How can a binder hold a surface made largely of loop, where glycines offer only backbone and acidic side chains lie close to greasy ones? That is the problem posed by this site on a phage tail assembly chaperone-like domain-containing protein from Desulfovibrio. A helical face lies beside a long terminal loop, so a binder meets both nonpolar surface to cover and polar groups that need partners.

The target sequence is MAARASRLRAARDALLAATDKFMLADYPISSAELVEVKSYRQMLRDLPAQEGAPFDGGGDDTPWPAIPQL

The starting binder, a nanobody, is QVQLQESGGGLVQAGGSLRLSCAASGRTLSYAAMGWFRQAPGKEREFVAAINLIIGSTKYVDSVKGRFTISRDNSKNTVYLEMNSLKPEDTAVYYCGARRTPGRGLLEPDTYDYWGQGTQVTVSS

Folding the sequences together gives this model.
Amino acid sequence: MAARASRLRAARDALLAATDKFMLADYPISSAELVEVKSYRQMLRDLPAQEGAPFDGGGDDTPWPAIPQL
Amino acid sequence: QVQLQESGGGLVQAGGSLRLSCAASGRTLSYAAMGWFRQAPGKEREFVAAINLIIGSTKYVDSVKGRFTISRDNSKNTVYLEMNSLKPEDTAVYYCGARRTPGRGLLEPDTYDYWGQGTQVTVSS
């Protein structure tokens, strides 16, 4: 339980970090794409508090939100 | 848009080795999972190997375990298939597929969101 929760949060944090560049004010991204990225980031932040968390700690049984395609 | 490009195929003698690459292009984030499938003439596309790109776990079809290795280079959005001890029955067009989510069904081609055009691997006896 504790190891799975730590693994889930670490994987989730890595995915958030990969999207940080899209939040820069001068990044060339459309308004529609930015809405998708913000929604994705919010779902990532909420994941460890979801019912059933930490699932399998980030693996195939973890309900990861779909990565936006930009 | 997202494009996947396989490379590294070719003709090799039985017992030989090849390294396949699958590179993503575009301004995409990483994919959640990538897989290698193969298709021989007159047969359906068969699962070979897959990797969950979020946590790094891998899966293989039994016939390639110990001979093939799937790996990744996240900084370049590239996945590799190292193929050793090749046999004539490994002859096929090899396709790289990618998914926006991991999850169950990594072995099933219908669950993949994107596909490359394929690279031919021919193993002569």
């Amino acid at each position: 339980m504790a190891a799975r929760a730590s693994r889930l949060r670490a994987a989730r944090d890595a995915l958030l970090a990969a999207t940080d560049k899209f939040m820069l004010a001068d990044y060339p991204i459309s308004s529609a794409e930015l809405v998708e990225v913000k929604s994705y980031r919010q779902m990532l932040r909420d994941l460890p508090a979801q019912e059933g968390a930490p699932f399998d700690g980030g693996g195939d049984d973890t309900p990861w939100p779909a990565i936006p395609q930009l | 848009q997202v494009q996947l490009q396989e490379s590294g195929g070719g003709l090799v003698q039985a017992g030989g080795s090849l390294r396949l690459s699958c590179a993503a292009s575009g301004r995409t984030l990483s994919y959640a999972a990538m897989g290698w499938f193969r298709q021989a003439p007159g047969k359906e596309r068969e699962f070979v190997a897959a990797i969950n790109l979020i946590i790094g776990s891998t899966k293989y079809v039994d016939s390639v375990k110990g001979r093939f290795t799937i790996s990744r280079d996240n900084s370049k959005n590239t996945v590799y298939l190292e193929m050793n001890s090749l046999k004539p029955e490994d002859t096929a067009v090899y396709y790289c597929g990618a998914r926006r989510t991991p999850g169950r069904g990594l072995l099933e081609p219908d669950t993949y969101d994107y596909w490359g055009q394929g690279t031919q691997v021919t193993v002569s006896s």

Residues are numbered sequentially along each chain, without an antibody numbering scheme. All structures and binding outcomes here are predictions, with no measured affinities behind them. Each variant makes one substitution in the working design, the best so far, and is compared with it. A substitution is carried forward only if it improves the prediction.

In the binder's CDR2, I54 rests against the target's L15 and W64. Is the interaction likely to be reinforced by I54L? No, it is likely undermined. Leucine reaches the same residues, so the contacts alone do not explain the loss. Isoleucine branches closer to the backbone, and that shape may suit the space between helix and loop better.

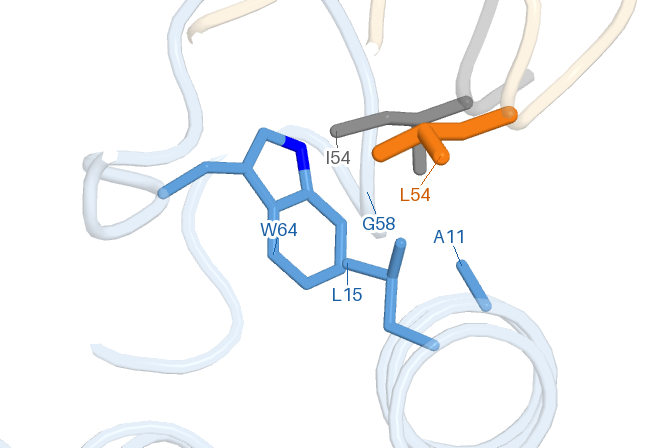
I54L is shown near the target's A11, L15, G58 and W64, with the old side chain gray, the new one orange and target residues blue. Throughout, dashed lines are the polar contacts of just the one model drawn; the text counts only contacts that most of the models share.

R27, in CDR1, forms a salt bridge with the target's E33 and a hydrogen bond to the backbone of its P28. Does R27Y improve complementarity at the interface? No, predicted binding is about unchanged. Tyrosine gives up those bonds to lie against target F22 and L70, while the binder's R104 and L106 pick up contacts with target D60. The gains and losses seem to cancel, and arginine stays for now.

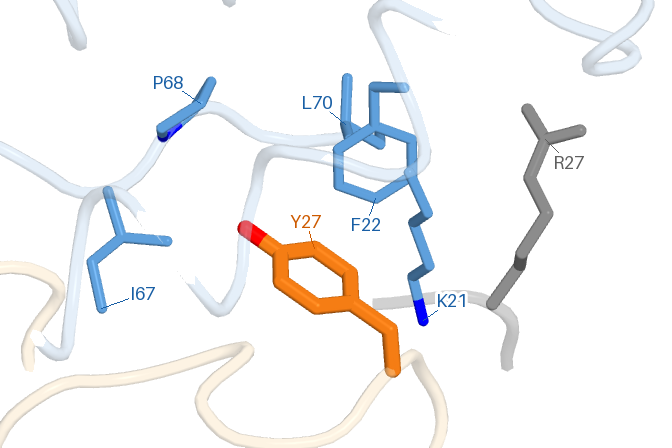
R27Y is shown near target F22, I67, P68 and L70, with the old binder laid onto the new pose.

P102, in CDR3, sits against the target's W64. Would P102L tighten or loosen the grip? It is predicted to loosen it greatly. The complex can no longer be modelled with confidence, so there are no new contacts to interpret. Proline restricts the backbone and offers a compact ring to the tryptophan, and leucine probably replaces neither feature.

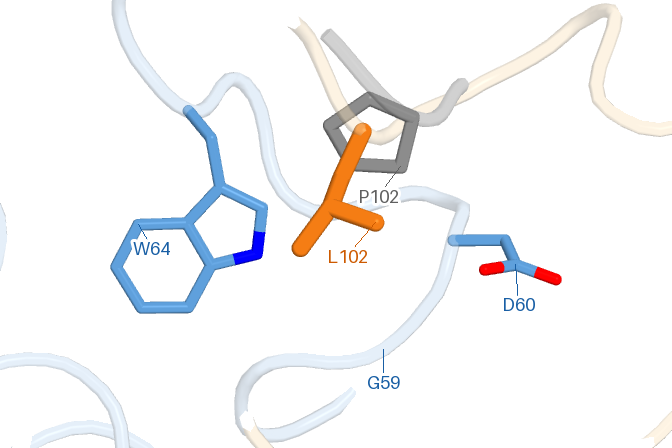
P102L is shown with target G59, D60 and W64.

S30, in CDR1, only grazes the target's I67. Is the interaction likely to be reinforced by S30G? Yes, it is likely reinforced, and S30G enters the working design. The glycine's backbone makes a hydrogen bond to target Q69. Glycine tolerates backbone angles that other residues disfavor, which may let CDR1 settle more comfortably against the end of the target chain.

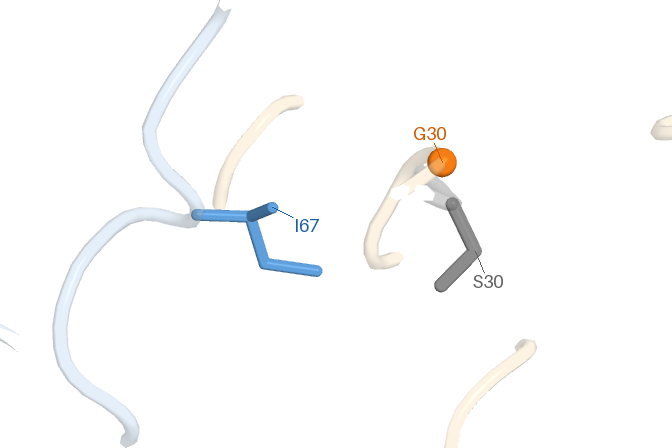
S30G is shown beside target I67.

The binder's N52, in CDR2, hydrogen-bonds to the target's D60. Does N52E improve the fit? No, predicted binding worsens. Glutamate finds no lasting partner, and the binder shifts: I54 leaves target W64 for A14 and A18, I55 reaches A11, and CDR1 loses contacts with T19 and Q69. Asparagine can donate a hydrogen bond to aspartate, whereas glutamate probably repels it.

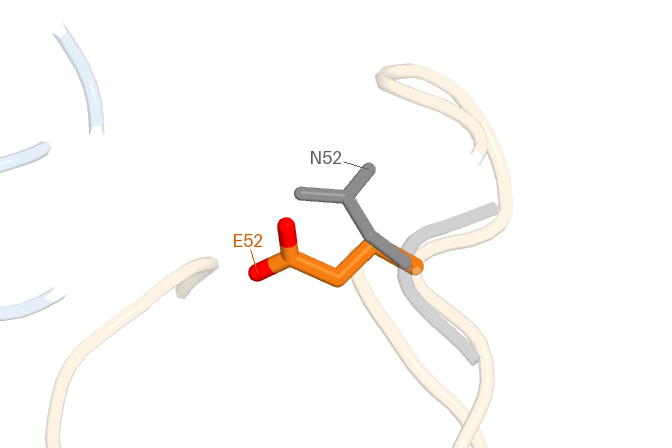
N52E is shown with the old binder laid onto the new pose and no target residue near enough to draw.

The binder's R27 still pairs with target E33 and the backbone of P28. Would R27N tighten or loosen the grip? It is expected to tighten it, and R27N joins the working design. Asparagine hydrogen-bonds to the backbone of target P68 and L70 and leans on Q69. The binder's T28 now meets target F22 and its Y114 bonds to Q69, while T28, G30 and Y31 let go of Q69. A short amide seems suited to the exposed backbone of this tail, which neither arginine nor tyrosine bonded to.

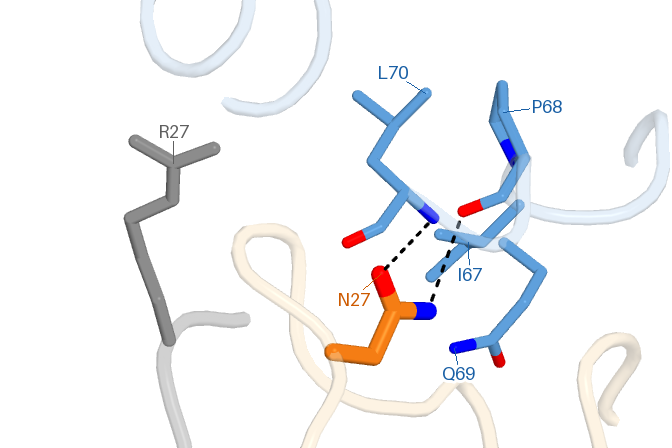
R27N is shown near target I67, P68, Q69 and L70, with the old binder laid onto the new pose.

I55, in CDR2, covers the target's G58 and G59. Is the interaction likely to be reinforced by I55T? No, it is likely undermined, and severely. Threonine hardly reaches the glycines. The binder's V2 gains contact with target Q69, but A32 loses I67, I54 loses L15 and R104 loses its salt bridge to D61. Glycines leave a bare stretch of backbone, and the smaller, more polar threonine is probably a poor cover for it.

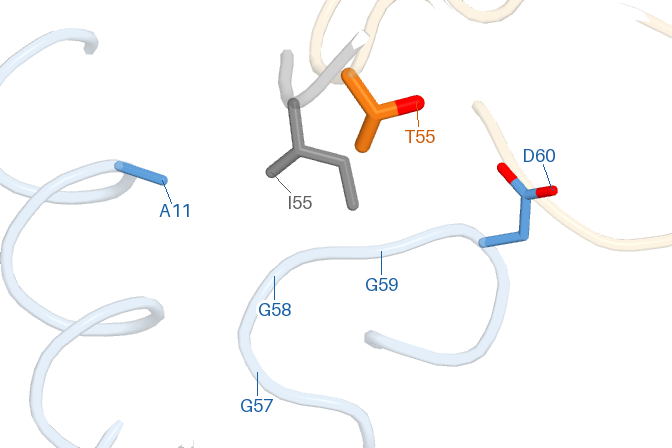
I55T is shown with target A11 and the loop from G57 to D60.

The binder's G30 now makes only glancing contact with target I67. With N27 in place, does G30S improve complementarity? No, predicted binding worsens. Serine touches I67 just as lightly, and the binder's N27 loses its hydrogen bond to the backbone of target P68. Glycine is thus preferred even without its earlier bond to Q69, which suggests that its value lies in the loop shape it allows.

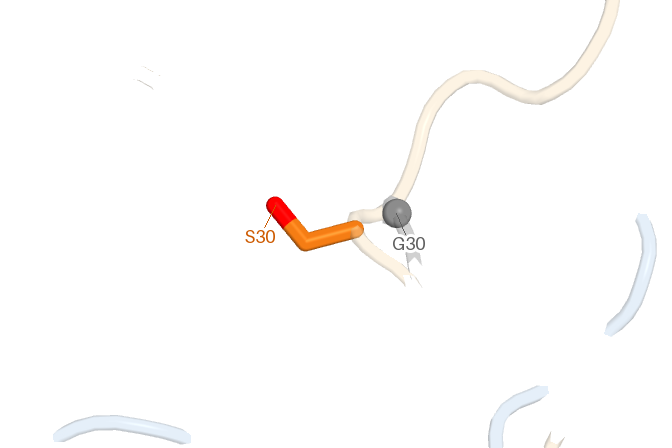
G30S is shown with no target residue near enough to draw.

G103, in CDR3, just brushes the target's D60. Would G103S tighten or loosen the grip? Neither, likely. Serine adds a hydrogen bond to the backbone of target T62, yet the prediction hardly moves and the substitution is not kept. An exposed hydroxyl already bonds to water, so exchanging that partner for the target may gain little.

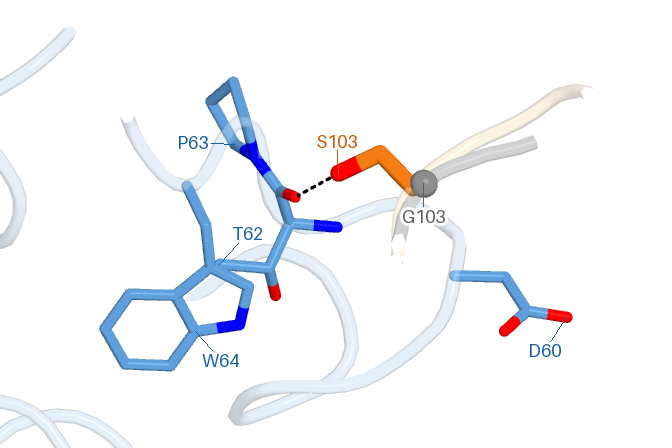
G103S is shown with target D60, T62, P63 and W64.

The binder's G103 therefore remains, with its faint touch on target D60. Is the interaction likely to be reinforced by G103H? Yes, it is likely reinforced by a large margin, and G103H enters the working design. Histidine lies against target D61, T62 and P63. The binder's N52 and T101 gain hydrogen bonds to the backbone of G58 and W64 respectively, and R100 settles against I67. T101 leaves A66, and R104 gives up its salt bridge with D61. The flat ring plausibly covers this bend in the target loop while helping its neighbors line up.

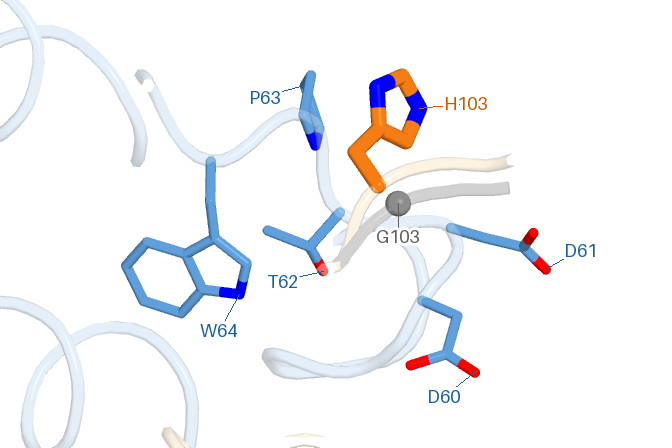
G103H is shown with the target stretch from D60 to W64.

T101, in CDR3, now hydrogen-bonds to the backbone of target W64. Does T101V improve complementarity? No, predicted binding worsens sharply. Valine rests on target A66 instead. The binder's H103 gains contact with D60, but N52 loses its bond to that residue, K59 no longer nestles against it, and R100 loses packing against I67. Valine has nearly the shape of threonine, so the missing hydroxyl is the likely cause.

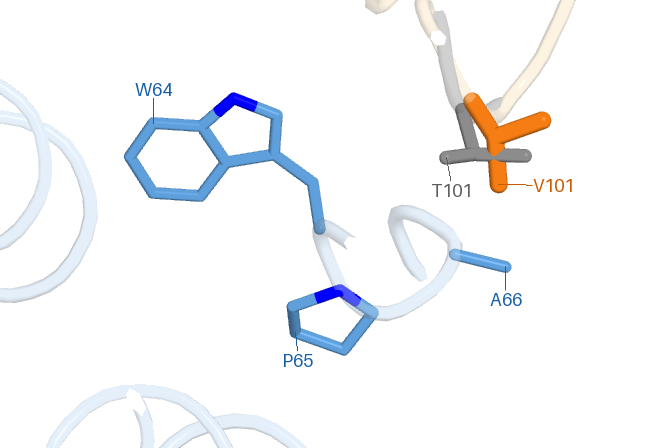
T101V is shown with target W64, P65 and A66.

The binder's H103 spans target D61, T62 and P63. Would H103R tighten or loosen the grip? It is predicted to loosen it. Arginine keeps only P63. The binder's R104 regains its salt bridge with D61, but N52 and K59 lose contacts with D60, and I55 slips off G59. Positive charge looks attractive beside aspartates, yet a long, flexible chain apparently cannot reproduce the fit of the ring.

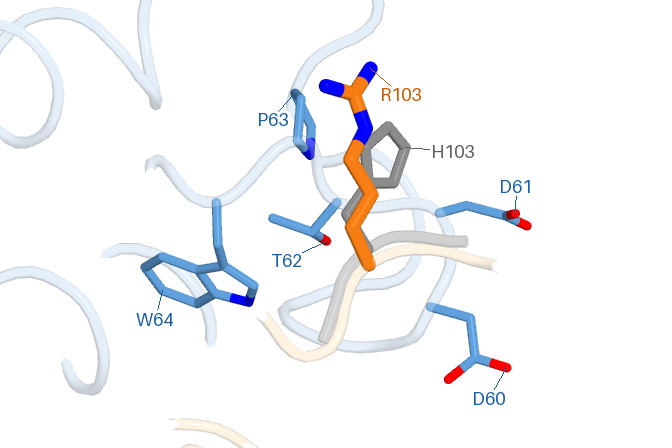
H103R is shown with target D60, D61, T62, P63 and W64.

Y31, in CDR1, has only marginal contact with the target's I67. Is the interaction likely to be reinforced by Y31H? No, it is likely undermined. Histidine is equally marginal there. The binder's Y114 gains packing against target Q69, but hydrogen bonds from its G26 to Q69 and from its N52 to D60 disappear. These changes lie away from the substitution, hinting that tyrosine supports the binder's own loop arrangement.

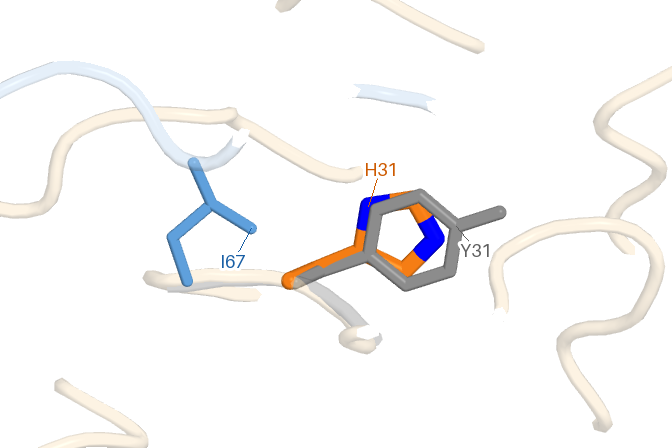
Y31H is shown beside target I67.

The same Y31 still skims target I67. Does Y31W improve the fit? No, predicted binding becomes much worse, and no reliable bound arrangement emerges. Without one, the cause is uncertain. Since a smaller ring and a larger one both fare worse, tyrosine may be the right size for a structural role within the binder.

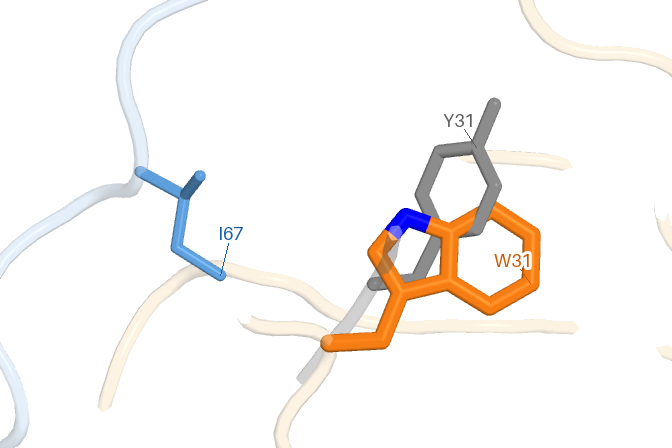
Y31W is shown beside target I67.

S57, in CDR2, lies at the very edge of contact with target D60. Would S57Y tighten or loosen the grip? It is expected to loosen it. Tyrosine does press against D60, but the binder's K59 loses its own packing there. The bulky ring probably crowds a residue that was already well placed.

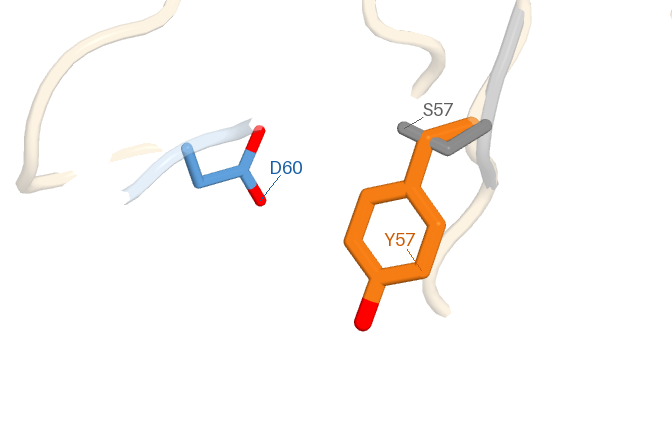
S57Y is shown beside target D60.

H103 continues to cover target D61, T62 and P63. Is the interaction likely to be reinforced by H103Q? No, it is likely undermined to a large degree. Glutamine holds only P63. The binder's N52 loses its hydrogen bonds to G58 and D60, and T101 trades its bond to the W64 backbone for contact with A66. Glutamine can resemble histidine in hydrogen bonding, so the result suggests that the ring's shape matters more than its polarity.

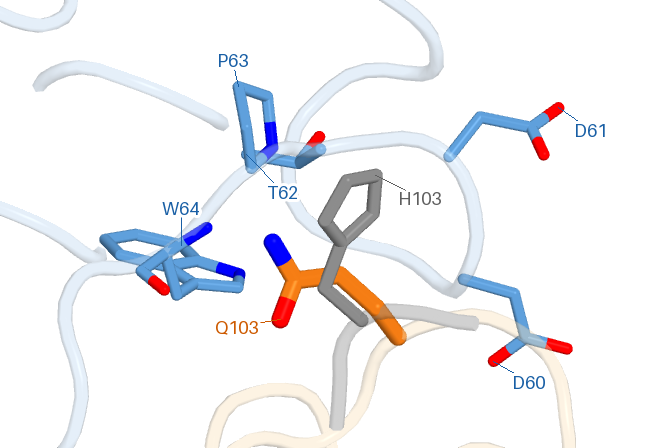
H103Q is shown with the target loop from D60 to W64.

The binder's P102 still lies against target W64. Does P102T improve complementarity? No, predicted binding worsens greatly. Threonine keeps the W64 contact, R100 gains a salt bridge with target E36, and T101 touches A66. However, N52 and T101 lose their hydrogen bonds to the backbone of G58 and W64. Taken with the leucine variant, this suggests that proline holds CDR3 in shape as well as touching the tryptophan.

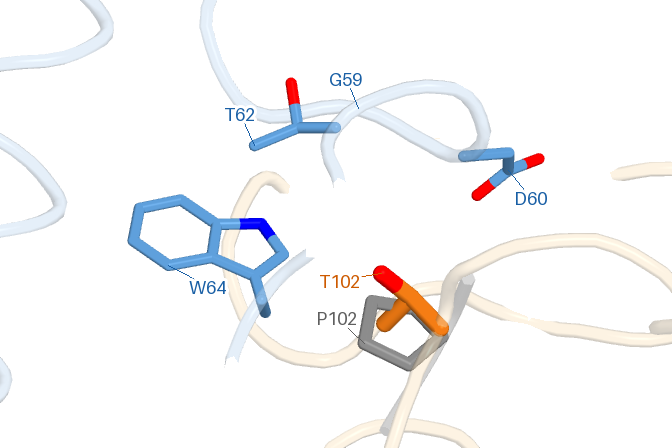
P102T is shown with target G59, D60, T62 and W64.

With H103 resting on target D61, T62 and P63, would H103A tighten or loosen the grip? It is predicted to loosen it. Alanine makes only faint contact with D60, T62, P63 and W64. A methyl group seems too small to cover this bend, as were glycine and serine, though the contacts do not fully explain why it costs less than glutamine.

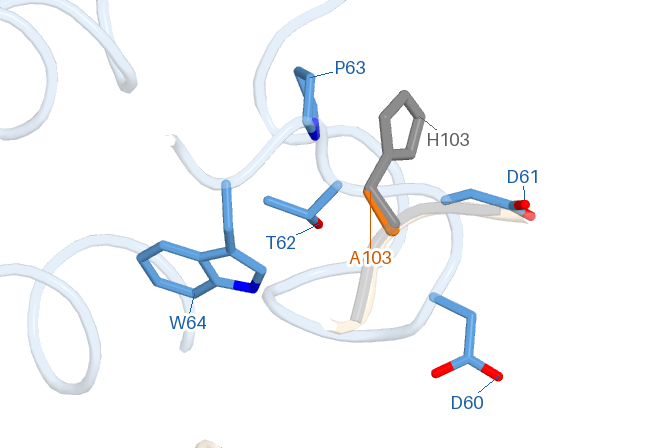
H103A is shown with target D60, D61, T62, P63 and W64.

The best design overall carries S30G, R27N and G103H, and is predicted to bind far better than the starting nanobody, with a confidently modelled interface. Its sequence is QVQLQESGGGLVQAGGSLRLSCAASGNTLGYAAMGWFRQAPGKEREFVAAINLIIGSTKYVDSVKGRFTISRDNSKNTVYLEMNSLKPEDTAVYYCGARRTPHRGLLEPDTYDYWGQGTQVTVSS

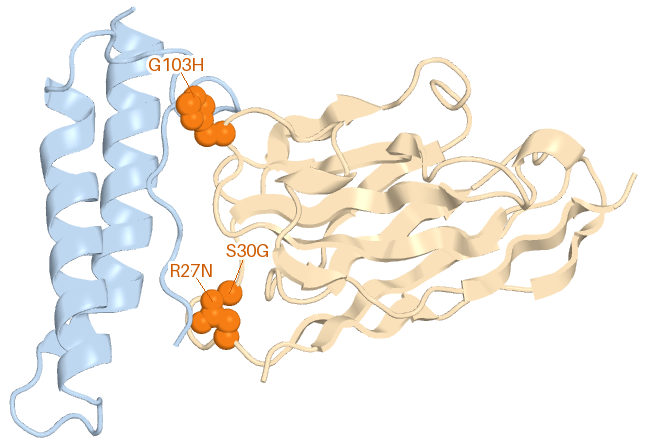
The whole final complex is shown with the target pale blue, the binder pale orange and the side chains that differ from the start as orange spheres.

What, then, does this target want from a binder? The predictions favor close cover of its loop from G58 to L70, with hydrogen bonds to the exposed backbone. In CDR3 that means a hydroxyl at 101 for the W64 backbone, proline at 102 against the W64 side chain, and a histidine ring at 103 across D61 to P63. In CDR2 they favor isoleucine at 54 for target L15 and W64, isoleucine at 55 over G58 and G59, a neutral hydrogen-bond donor at 52 facing D60, and a small residue at 57. In CDR1 they favor a short amide at 27 for the target's tail, glycine at 30 and tyrosine at 31.

The final model also relies on binder residues that were never varied: L29 against the hydrophobic patch around target F22, K59 paired with D60, and R100 bonded to the I67 backbone. The predictions argue against placing an acid or extra bulk beside target D60, replacing the binder's P102, or assuming that a similar side chain will serve equally well. They also give no reason to chase a salt bridge at the expense of fit and backbone hydrogen bonds.